Reading a Helical Binding Site, One Substitution at a Time

A tyrosine on one helix of the target gives this site its character: a broad aromatic ring with a polar tip, touched by three neighbouring residues of the starting binder. Around it lie leucines, isoleucines and a methionine, with charged side chains towards the edges. The target is a DinB-like domain-containing protein from a Chloroflexota bacterium. The binder is a 66-residue miniprotein whose first two helices, joined by a loop, supply the contacts. Structures and outcomes alike are computed, not measured, so real binding may differ from what is described here.

Target sequence: MAEERETLELLENQIREMRRRTRDLIARAPDEWLFRRVEWTDRTIGWHMSHLARELDVQTDAAFGAGRRMDEEWDRLFEPESDPVALDVTFTPDRIHRAFSITINRFLEQLGQVEDDAMLMRRRRGGPKTLLERVLILIYHEGEHANGIATLLHWFEQVDGVVAEDNPA
Starting binder sequence: SNFIKLLYRVFELFKKDGELNRYTAKIIIDNTEYYMRYEISDDDDEAIIEIAEELLEHLYEVLEDD

Modelled complex:
């Protein structure tokens, strides 16, 4: 019953909590910042969002056999070794925001269908990773890219004169 | 706080199932160190910090055992 999925529920809650942080960061970015570049990295806010979406699409298929929903264009543009400056004009902010939302919801829907914590130690078709490993990698991966987004936001806010109050008195 | 306790439970699950190795230990280490660096707050008490430090100690022993 509830004890059968106790660890799964904790993992689901952690994924939702991490995604809430990422969404709160993204909400601070007007759409024009999604493709805005800086000198120290070619990875834009839009790239981070699209990369997170692509990785979730990959892991939803790898973990659950649910099939890939994103095409080869997403792999070419947003896989870990992609060239971030190869972003093309067909990737609108609306397309990126939609992919960002759909992919996490689909992963959580599949994870929510797992009925027993014992399944966390199973590998699909004898593959290299247990479900638990895949979930933990995704949690860490979300945090890494959320930090990338946060760094860019902080920089853009300072450059554009949007600064936190640090002397309120 | 609840994440650190979850990570300790995950460590014990891998250990019990015979899947605690250099790769799985590293995944837990990465998550634990991320939390301690970026998510820990003033509200996290000393007990949570001690649990995280104990967990990391166990995990680094796994990496050292060949």
């Amino acid at each position: 019953m509830a004890e059968e999925r106790e660890t799964l529920e904790l993992l689901e809650n952690q994924i939702r909590e991490m995604r809430r942080r990422t969404r709160d960061l993204i909400a601070r970015a007007p759409d024009e910042w999604l493709f805005r570049r800086v000198e120290w990295t070619d990875r834009t806010i839009g790239w981070h969002m699209s990369h997170l979406a692509r990785e979730l699409d990959v892991q939803t298929d790898a973990a659950f056999g649910a099939g890939r929903r994103m095409d080869e264009e997403w792999d070419r543009l947003f896989e870990p070794e992609s060239d971030p400056v190869a972003l093309d004009v067909t990737f609108t902010p609306d397309r990126i925001h939609r992919a960002f939302s759909i992919t996490i919801n689909r992963f959580l829907e599949q994870l929510g269908q797992v009925e027993d914590d014992a399944m966390l130690m199973r590998r699909r078709r004898g593959g290299p990773k247990t479900l638990l490993e895949r979930v933990l990698i995704l949690i860490y991966h979300e945090g890494e890219h959320a930090n990338g987004i946060a760094t860019l936001l902080h920089w853009f806010e300072q450059v554009d004169g949007v600064v936190a109050e640090d002397n309120p008195a | 706080s609840n994440f650190i306790k979850l990570l300790y439970r995950v460590f014990e699950l891998f250990k019990k199932d015979g899947e605690l190795n250099r790769y799985t230990a590293k995944i837990i280490i990465d998550n634990t160190e991320y939390y301690m660096r970026y998510e820990i707050s003033d509200d996290d008490d000393e007990a949570i910090i001690e649990i995280a430090e104990e967990l990391l100690e166990h995990l680094y022993e796994v990496l050292e055992d060949d």

The tyrosine is target Tyr140. In the starting design, helix 2 of the binder reaches it through Asp30, Asn31 and Tyr34. Helix 1 places Leu6, Val10 and Phe14 against the target's Leu10, Leu11, Leu132 and Leu136. Each candidate below is compared with the incumbent, the best design so far, which at first is the starting design.

Asn31 to Tyr, on helix 2 of the binder: a far worse binder, by prediction. In the incumbent, the Asn31 side chain hydrogen-bonds to the backbone of target Leu136 and rests against Tyr140. The model finds no dependable placement for Tyr31, perhaps because so large a side chain is hard to fit here. Asn31 stays.

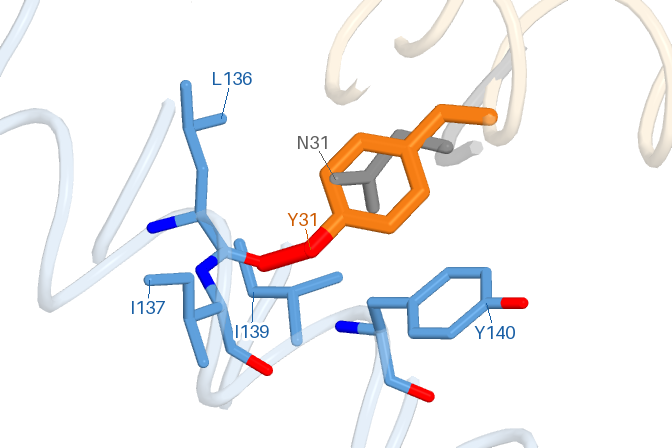
Binder Asn31 to Tyr, with the old side chain in gray, the new one in orange and target residues Leu136, Ile137, Ile139 and Tyr140 in blue. These views use one predicted model apiece and draw its polar contacts as dashes; some don't hold up in repeat predictions, and the text doesn't count them.

The next candidate pairs Phe3 to Gln, on helix 1, with Asn31 to Asp. The double variant is thought to leave this binder far less able to bind the target. Phe3 touches target Gln14 and Ile139; Gln3 hydrogen-bonds to Gln14 but loses Ile139. Asp31 still meets Tyr140, yet its hydrogen bond goes to the backbone of Tyr140 instead of Leu136. Lost nonpolar contact may contribute, but the two effects cannot be separated. The incumbent is unchanged.

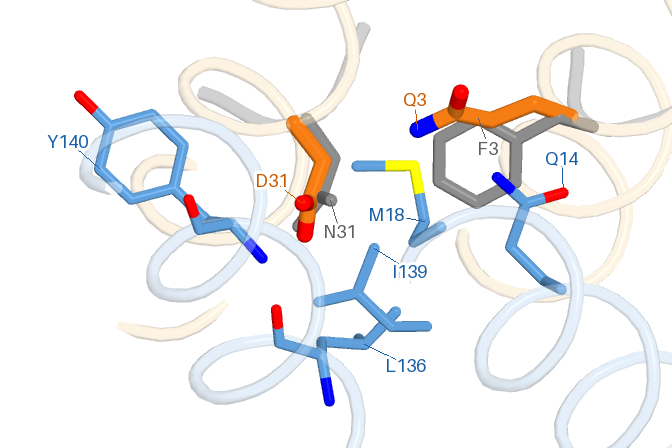
Binder Asn31 to Asp and Phe3 to Gln, shown with target residues Gln14, Met18, Leu136, Ile139 and Tyr140.

Predicted binding affinity following Asn31 to His turns out higher. His31 keeps the side-chain hydrogen bond to the backbone of Leu136 and lies against Leu136, Ile139 and Tyr140, where Asn31 reached only Tyr140. A flat aromatic ring that is also polar plausibly serves both needs. There is a cost nearby, as Phe3 loses Ile139 and Tyr34 loses Gly143. His31 is carried forward in the new incumbent.

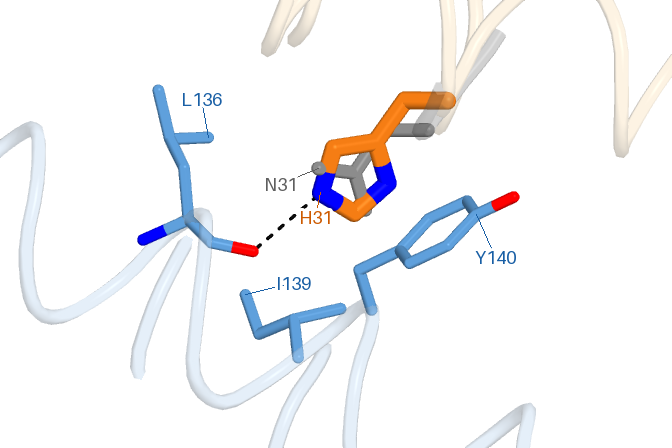
Binder Asn31 to His, shown with target residues Leu136, Ile139 and Tyr140.

Ile27 to Val, on helix 2: a far worse binder, by prediction. Ile27 fits against target Glu133, Leu136 and Ile137. Val27 keeps the last two and loses Glu133. The smaller side chain probably fills the space less well, though one lost contact hardly accounts for so large a drop. Ile27 remains.

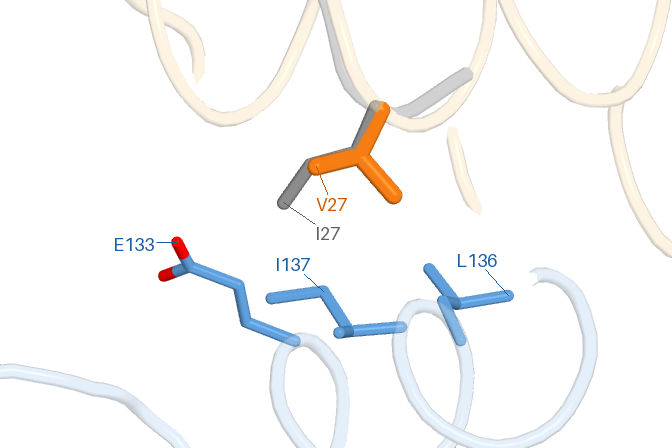
Binder Ile27 to Val, shown with target residues Glu133, Leu136 and Ile137.

Leu7 to Val, on helix 1, comes together with Glu19 to Asp, in the loop. The combined variant is thought to leave this binder far less able to bind the target. Leu7 has no steady target contact. Glu19 touches Met121 and forms a salt bridge with Arg123, despite the like charge of Glu133 close by. Neither new side chain is placed reliably, so the contacts do not show which substitution does the harm. Both are dropped.

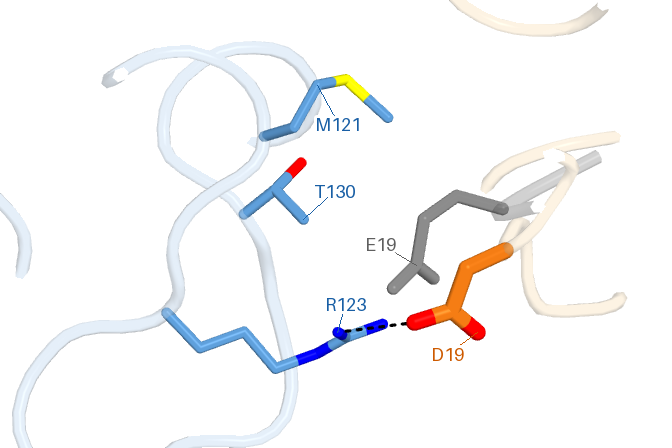
Binder Glu19 to Asp, shown with target residues Met121, Arg123 and Thr130.

Leu7 to Trp is next combined with Asp30 to Ser, on helix 2. Predicted binding affinity following the pair turns out far lower. Asp30 lies against target Tyr140, while Leu7 again has no steady partner on the target. The model cannot settle either replacement with confidence, and the blame cannot be divided between them. The incumbent keeps Leu7 and Asp30.

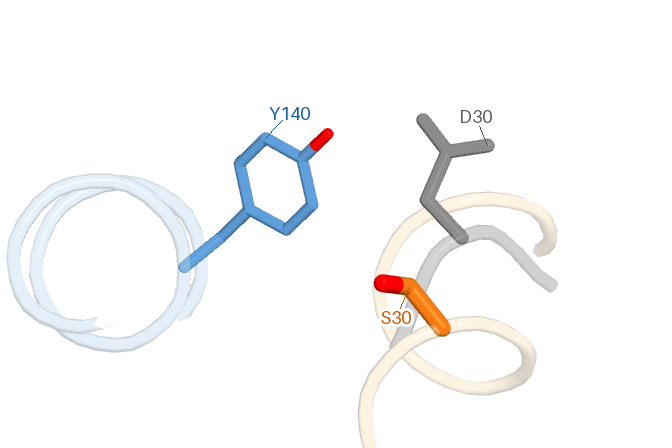
Binder Asp30 to Ser, shown with target residue Tyr140.

Asp17 to Ala, on helix 1, and Tyr34 to Phe, on helix 2: together a better binder, by prediction. Ala17 keeps the contact with Met121 that Asp17 made. Tyr34 hydrogen-bonds to target Asn147 in the incumbent; Phe34 gives that up and lies against Tyr140, Gly143 and Asn147. Trading a polar contact for broader nonpolar packing may help, but neither substitution is tested alone. Both are carried forward.

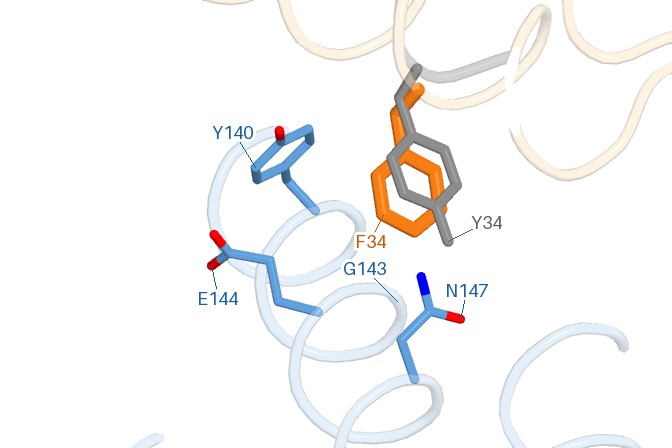
Binder Tyr34 to Phe, shown with target residues Tyr140, Gly143, Glu144 and Asn147.

The Val10 to Ala variant, altered on helix 1, is thought to leave this binder less able to bind the target. Val10 sits firmly against target Leu132 and Leu136, whereas Ala10 only grazes them. Leu13 gains contact with Leu132, but Arg9 loses Leu10. The likely reason is size: alanine is too small to fill the space between binder and leucines. Val10 stays.

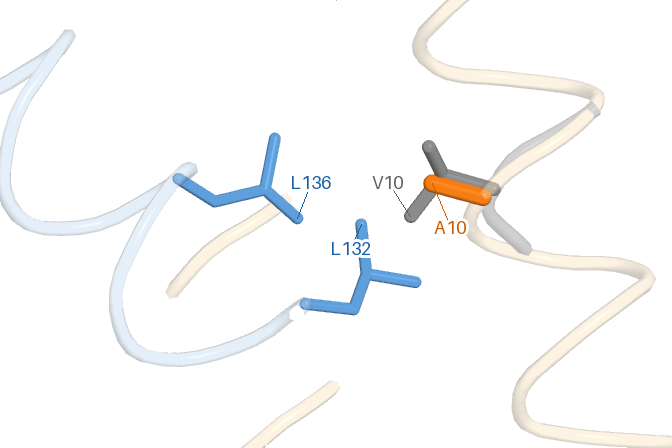
Binder Val10 to Ala, shown with target residues Leu132 and Leu136.

Predicted binding affinity following Asp42 to Glu turns out about the same. This loop residue has no steady contact with the target in either form, and the substitution preserves its negative charge. With nothing gained or lost at the interface, a neutral result is unsurprising. The incumbent keeps Asp42.

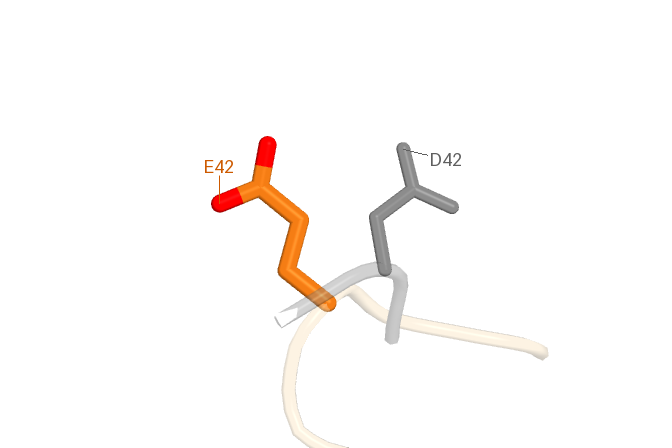
Binder Asp42 to Glu, with no target residue close enough to be drawn.

Arg9 to Lys, on helix 1: no clear change in binding, by prediction. Arg9 forms a salt bridge with target Glu6 and also touches Thr7 and Leu10. Lys9 keeps the salt bridge and the contact with Thr7 but gives up Leu10. The conserved positive charge may be enough to hold the balance. Arg9 is retained.

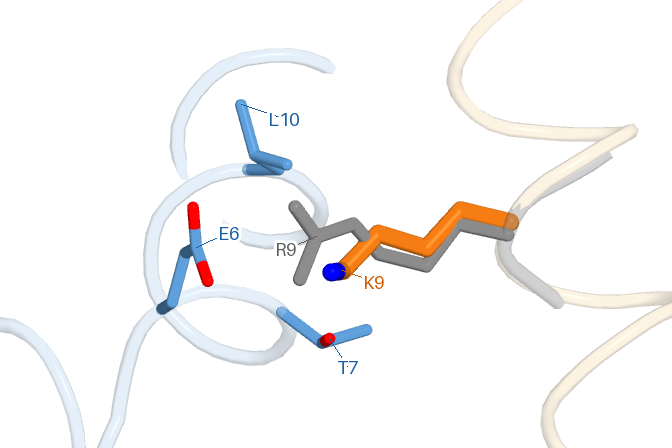
Binder Arg9 to Lys, shown with target residues Glu6, Thr7 and Leu10.

The Arg9 to Glu variant is thought to leave this binder about as able to bind the target. Here the charge is reversed: the salt bridge with Glu6 disappears, and Glu9 has only faint contact with Thr7 and Leu10. The contacts alone would suggest a loss, so they do not explain this result. It does suggest that the salt bridge adds little in the model. Arg9 still stays in the incumbent.

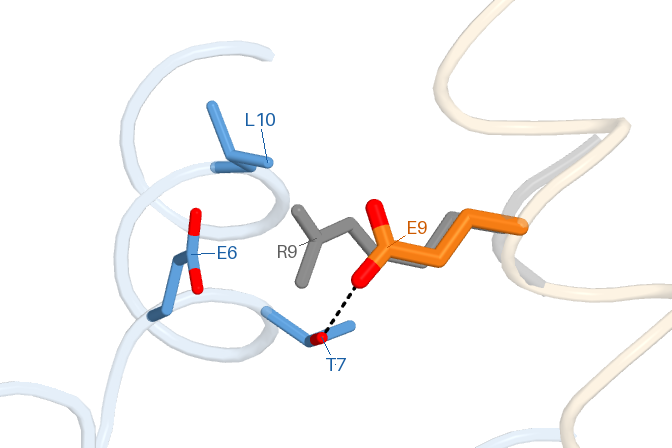
Binder Arg9 to Glu, shown with target residues Glu6, Thr7 and Leu10.

Phe14 to Met, on helix 1, is joined with Asp30 to Asn, on helix 2. Predicted binding affinity following the pair turns out lower. Phe14 spans target Met121, Leu132, Glu133 and Leu136; Met14 keeps only Leu132. Asn30 still lies against Tyr140, as Asp30 does. The shrunken contact at position 14 is the more visible change, but the pairing leaves its share unproven. Neither is adopted.

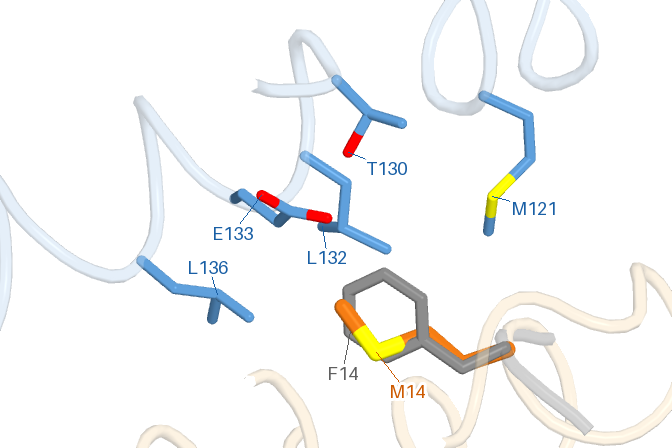
Binder Phe14 to Met, shown with target residues Met121, Thr130, Leu132, Glu133 and Leu136.

Val10 to Ala returns, now with Tyr38 to Asn on helix 2: a worse binder, by prediction. Ala10 holds Leu132 but loses Leu136, and Arg9 again loses Leu10 while Leu13 gains Leu132. Tyr38 barely meets target Asn147, whereas Asn38 hydrogen-bonds to it. Since Val10 to Ala alone is also predicted to be worse, the new polar contact evidently does not make up the deficit. The incumbent stands.

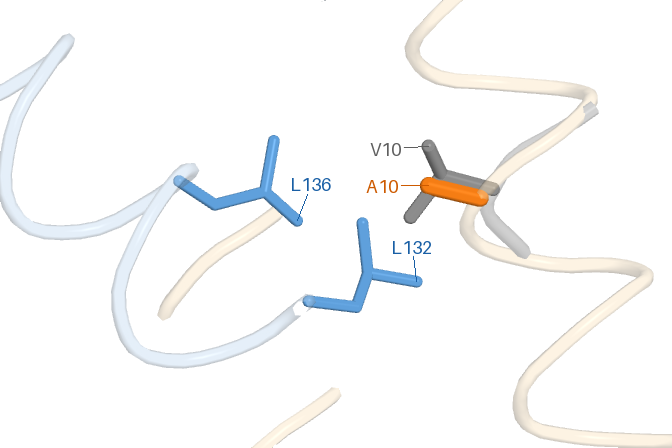
Binder Val10 to Ala, from the candidate that also carries Tyr38 to Asn, shown with target residues Leu132 and Leu136.

With Val10 to Ala and Ser41 to Pro, a loop substitution, the variant is thought to leave this binder less able to bind the target. Position 41 has no steady target contact before or after. At position 10 the pattern is familiar: Leu132 is kept and Leu136 lost. The result matches the expected cost of a small side chain there, with no sign of rescue from Pro41. Both are set aside.

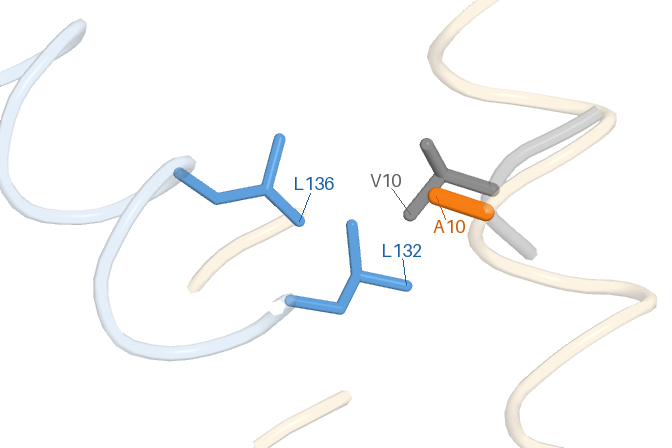
Binder Val10 to Ala, from the candidate that also carries Ser41 to Pro, shown with target residues Leu132 and Leu136.

Glu19 to Asp, in the loop, is then paired with Phe34 to Leu, on helix 2. Predicted binding affinity following the pair turns out far lower. Asp19 still touches Met121 but no longer forms the salt bridge with Arg123, perhaps because its side chain is shorter. Leu34 keeps Tyr140 and loses Gly143 and Asn147. Both sites give up contact, and their shares cannot be separated. Glu19 and Phe34 remain.

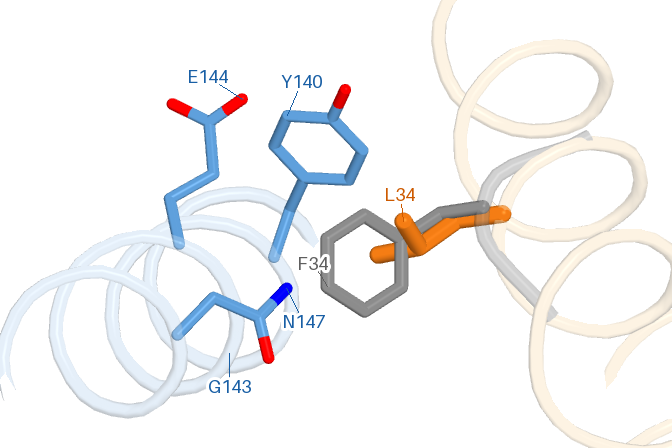
Binder Phe34 to Leu, shown with target residues Tyr140, Gly143, Glu144 and Asn147.

Val10 to Phe, on helix 1: a worse binder, by prediction. Phe10 touches more of the target than Val10 does, adding Thr7 and Leu11 to Leu132 and Leu136. Its neighbours pay for this, as Leu6 loses Leu11 and Arg9 loses its packing against Glu6 and Thr7. The larger ring probably crowds the residues around it. Val10 is kept.

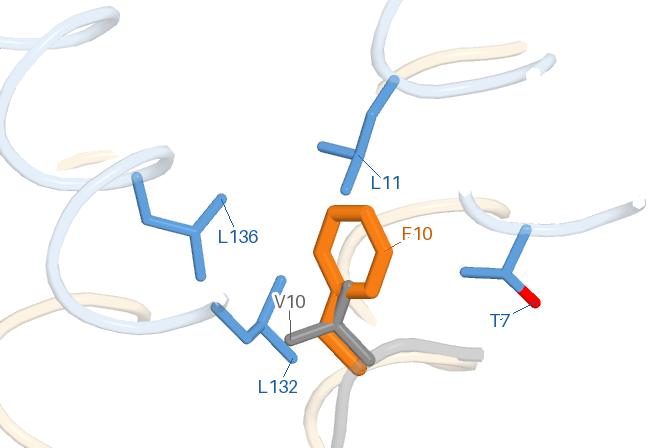
Binder Val10 to Phe, shown with target residues Thr7, Leu11, Leu132 and Leu136.

The Leu6 to Phe variant, also altered on helix 1, is thought to leave this binder less able to bind the target. Phe6 keeps Leu10 and Leu11 and adds Thr7. Meanwhile Arg9 loses Thr7, and Val10 loses both Leu132 and Leu136. Here too, added bulk seems to be paid for by displaced neighbours. Leu6 stays in the incumbent.

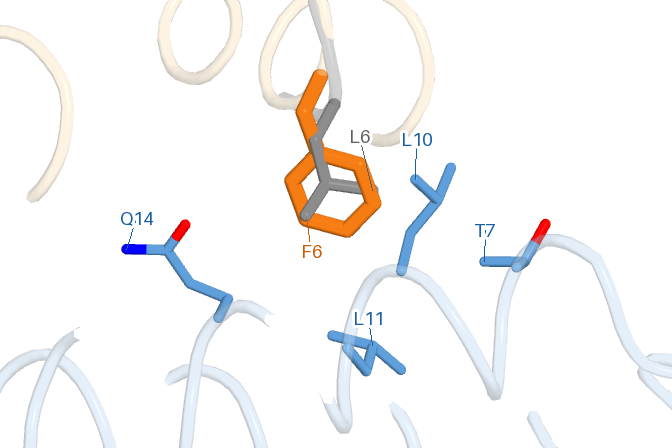
Binder Leu6 to Phe, shown with target residues Thr7, Leu10, Leu11 and Gln14.

The overall best is therefore the candidate that combines Asn31 to His with Asp17 to Ala and Tyr34 to Phe. It is predicted to bind far better than the starting design, and its modelled interface is confident.

Final binder sequence: SNFIKLLYRVFELFKKAGELNRYTAKIIIDHTEFYMRYEISDDDDEAIIEIAEELLEHLYEVLEDD

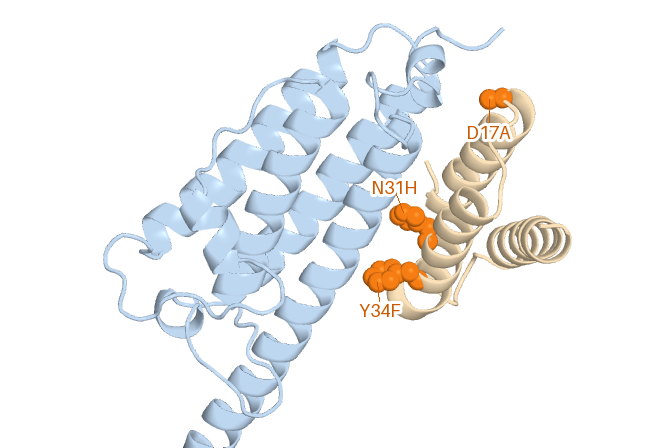
The whole final complex, with the target in pale blue, the binder in pale orange and the side chains that differ from the start as orange spheres.

What does this target want from a binder? The predictions favor a closely fitted nonpolar face on helix 1. Position 10 needs a side chain of valine's size against Leu132 and Leu136, since alanine and phenylalanine are both predicted to be worse. Position 6 favors leucine over phenylalanine. Phe14 looks valuable for its wide contact, though its replacement was tried only alongside another substitution.

On helix 2, isoleucine is strongly favored over valine at position 27. Position 31 favors histidine, which combines a hydrogen bond to the backbone of Leu136 with packing around Tyr140; tyrosine there is predicted to be far worse, so aromatic character alone is not enough. Phenylalanine at position 34 and alanine at position 17 improve the design as a pair, with their separate merits unknown.

At the edges, Glu19 is best left alone: both candidates that shorten it to aspartate are predicted to be far worse, although each carries a second substitution. Position 9 tolerates even a reversal of charge, and position 42, away from the target, tolerates glutamate. The predictions advise against shrinking side chains that fill the nonpolar surface, and equally against enlarging them at their neighbours' expense. A new contact is worth having only if the contacts around it survive.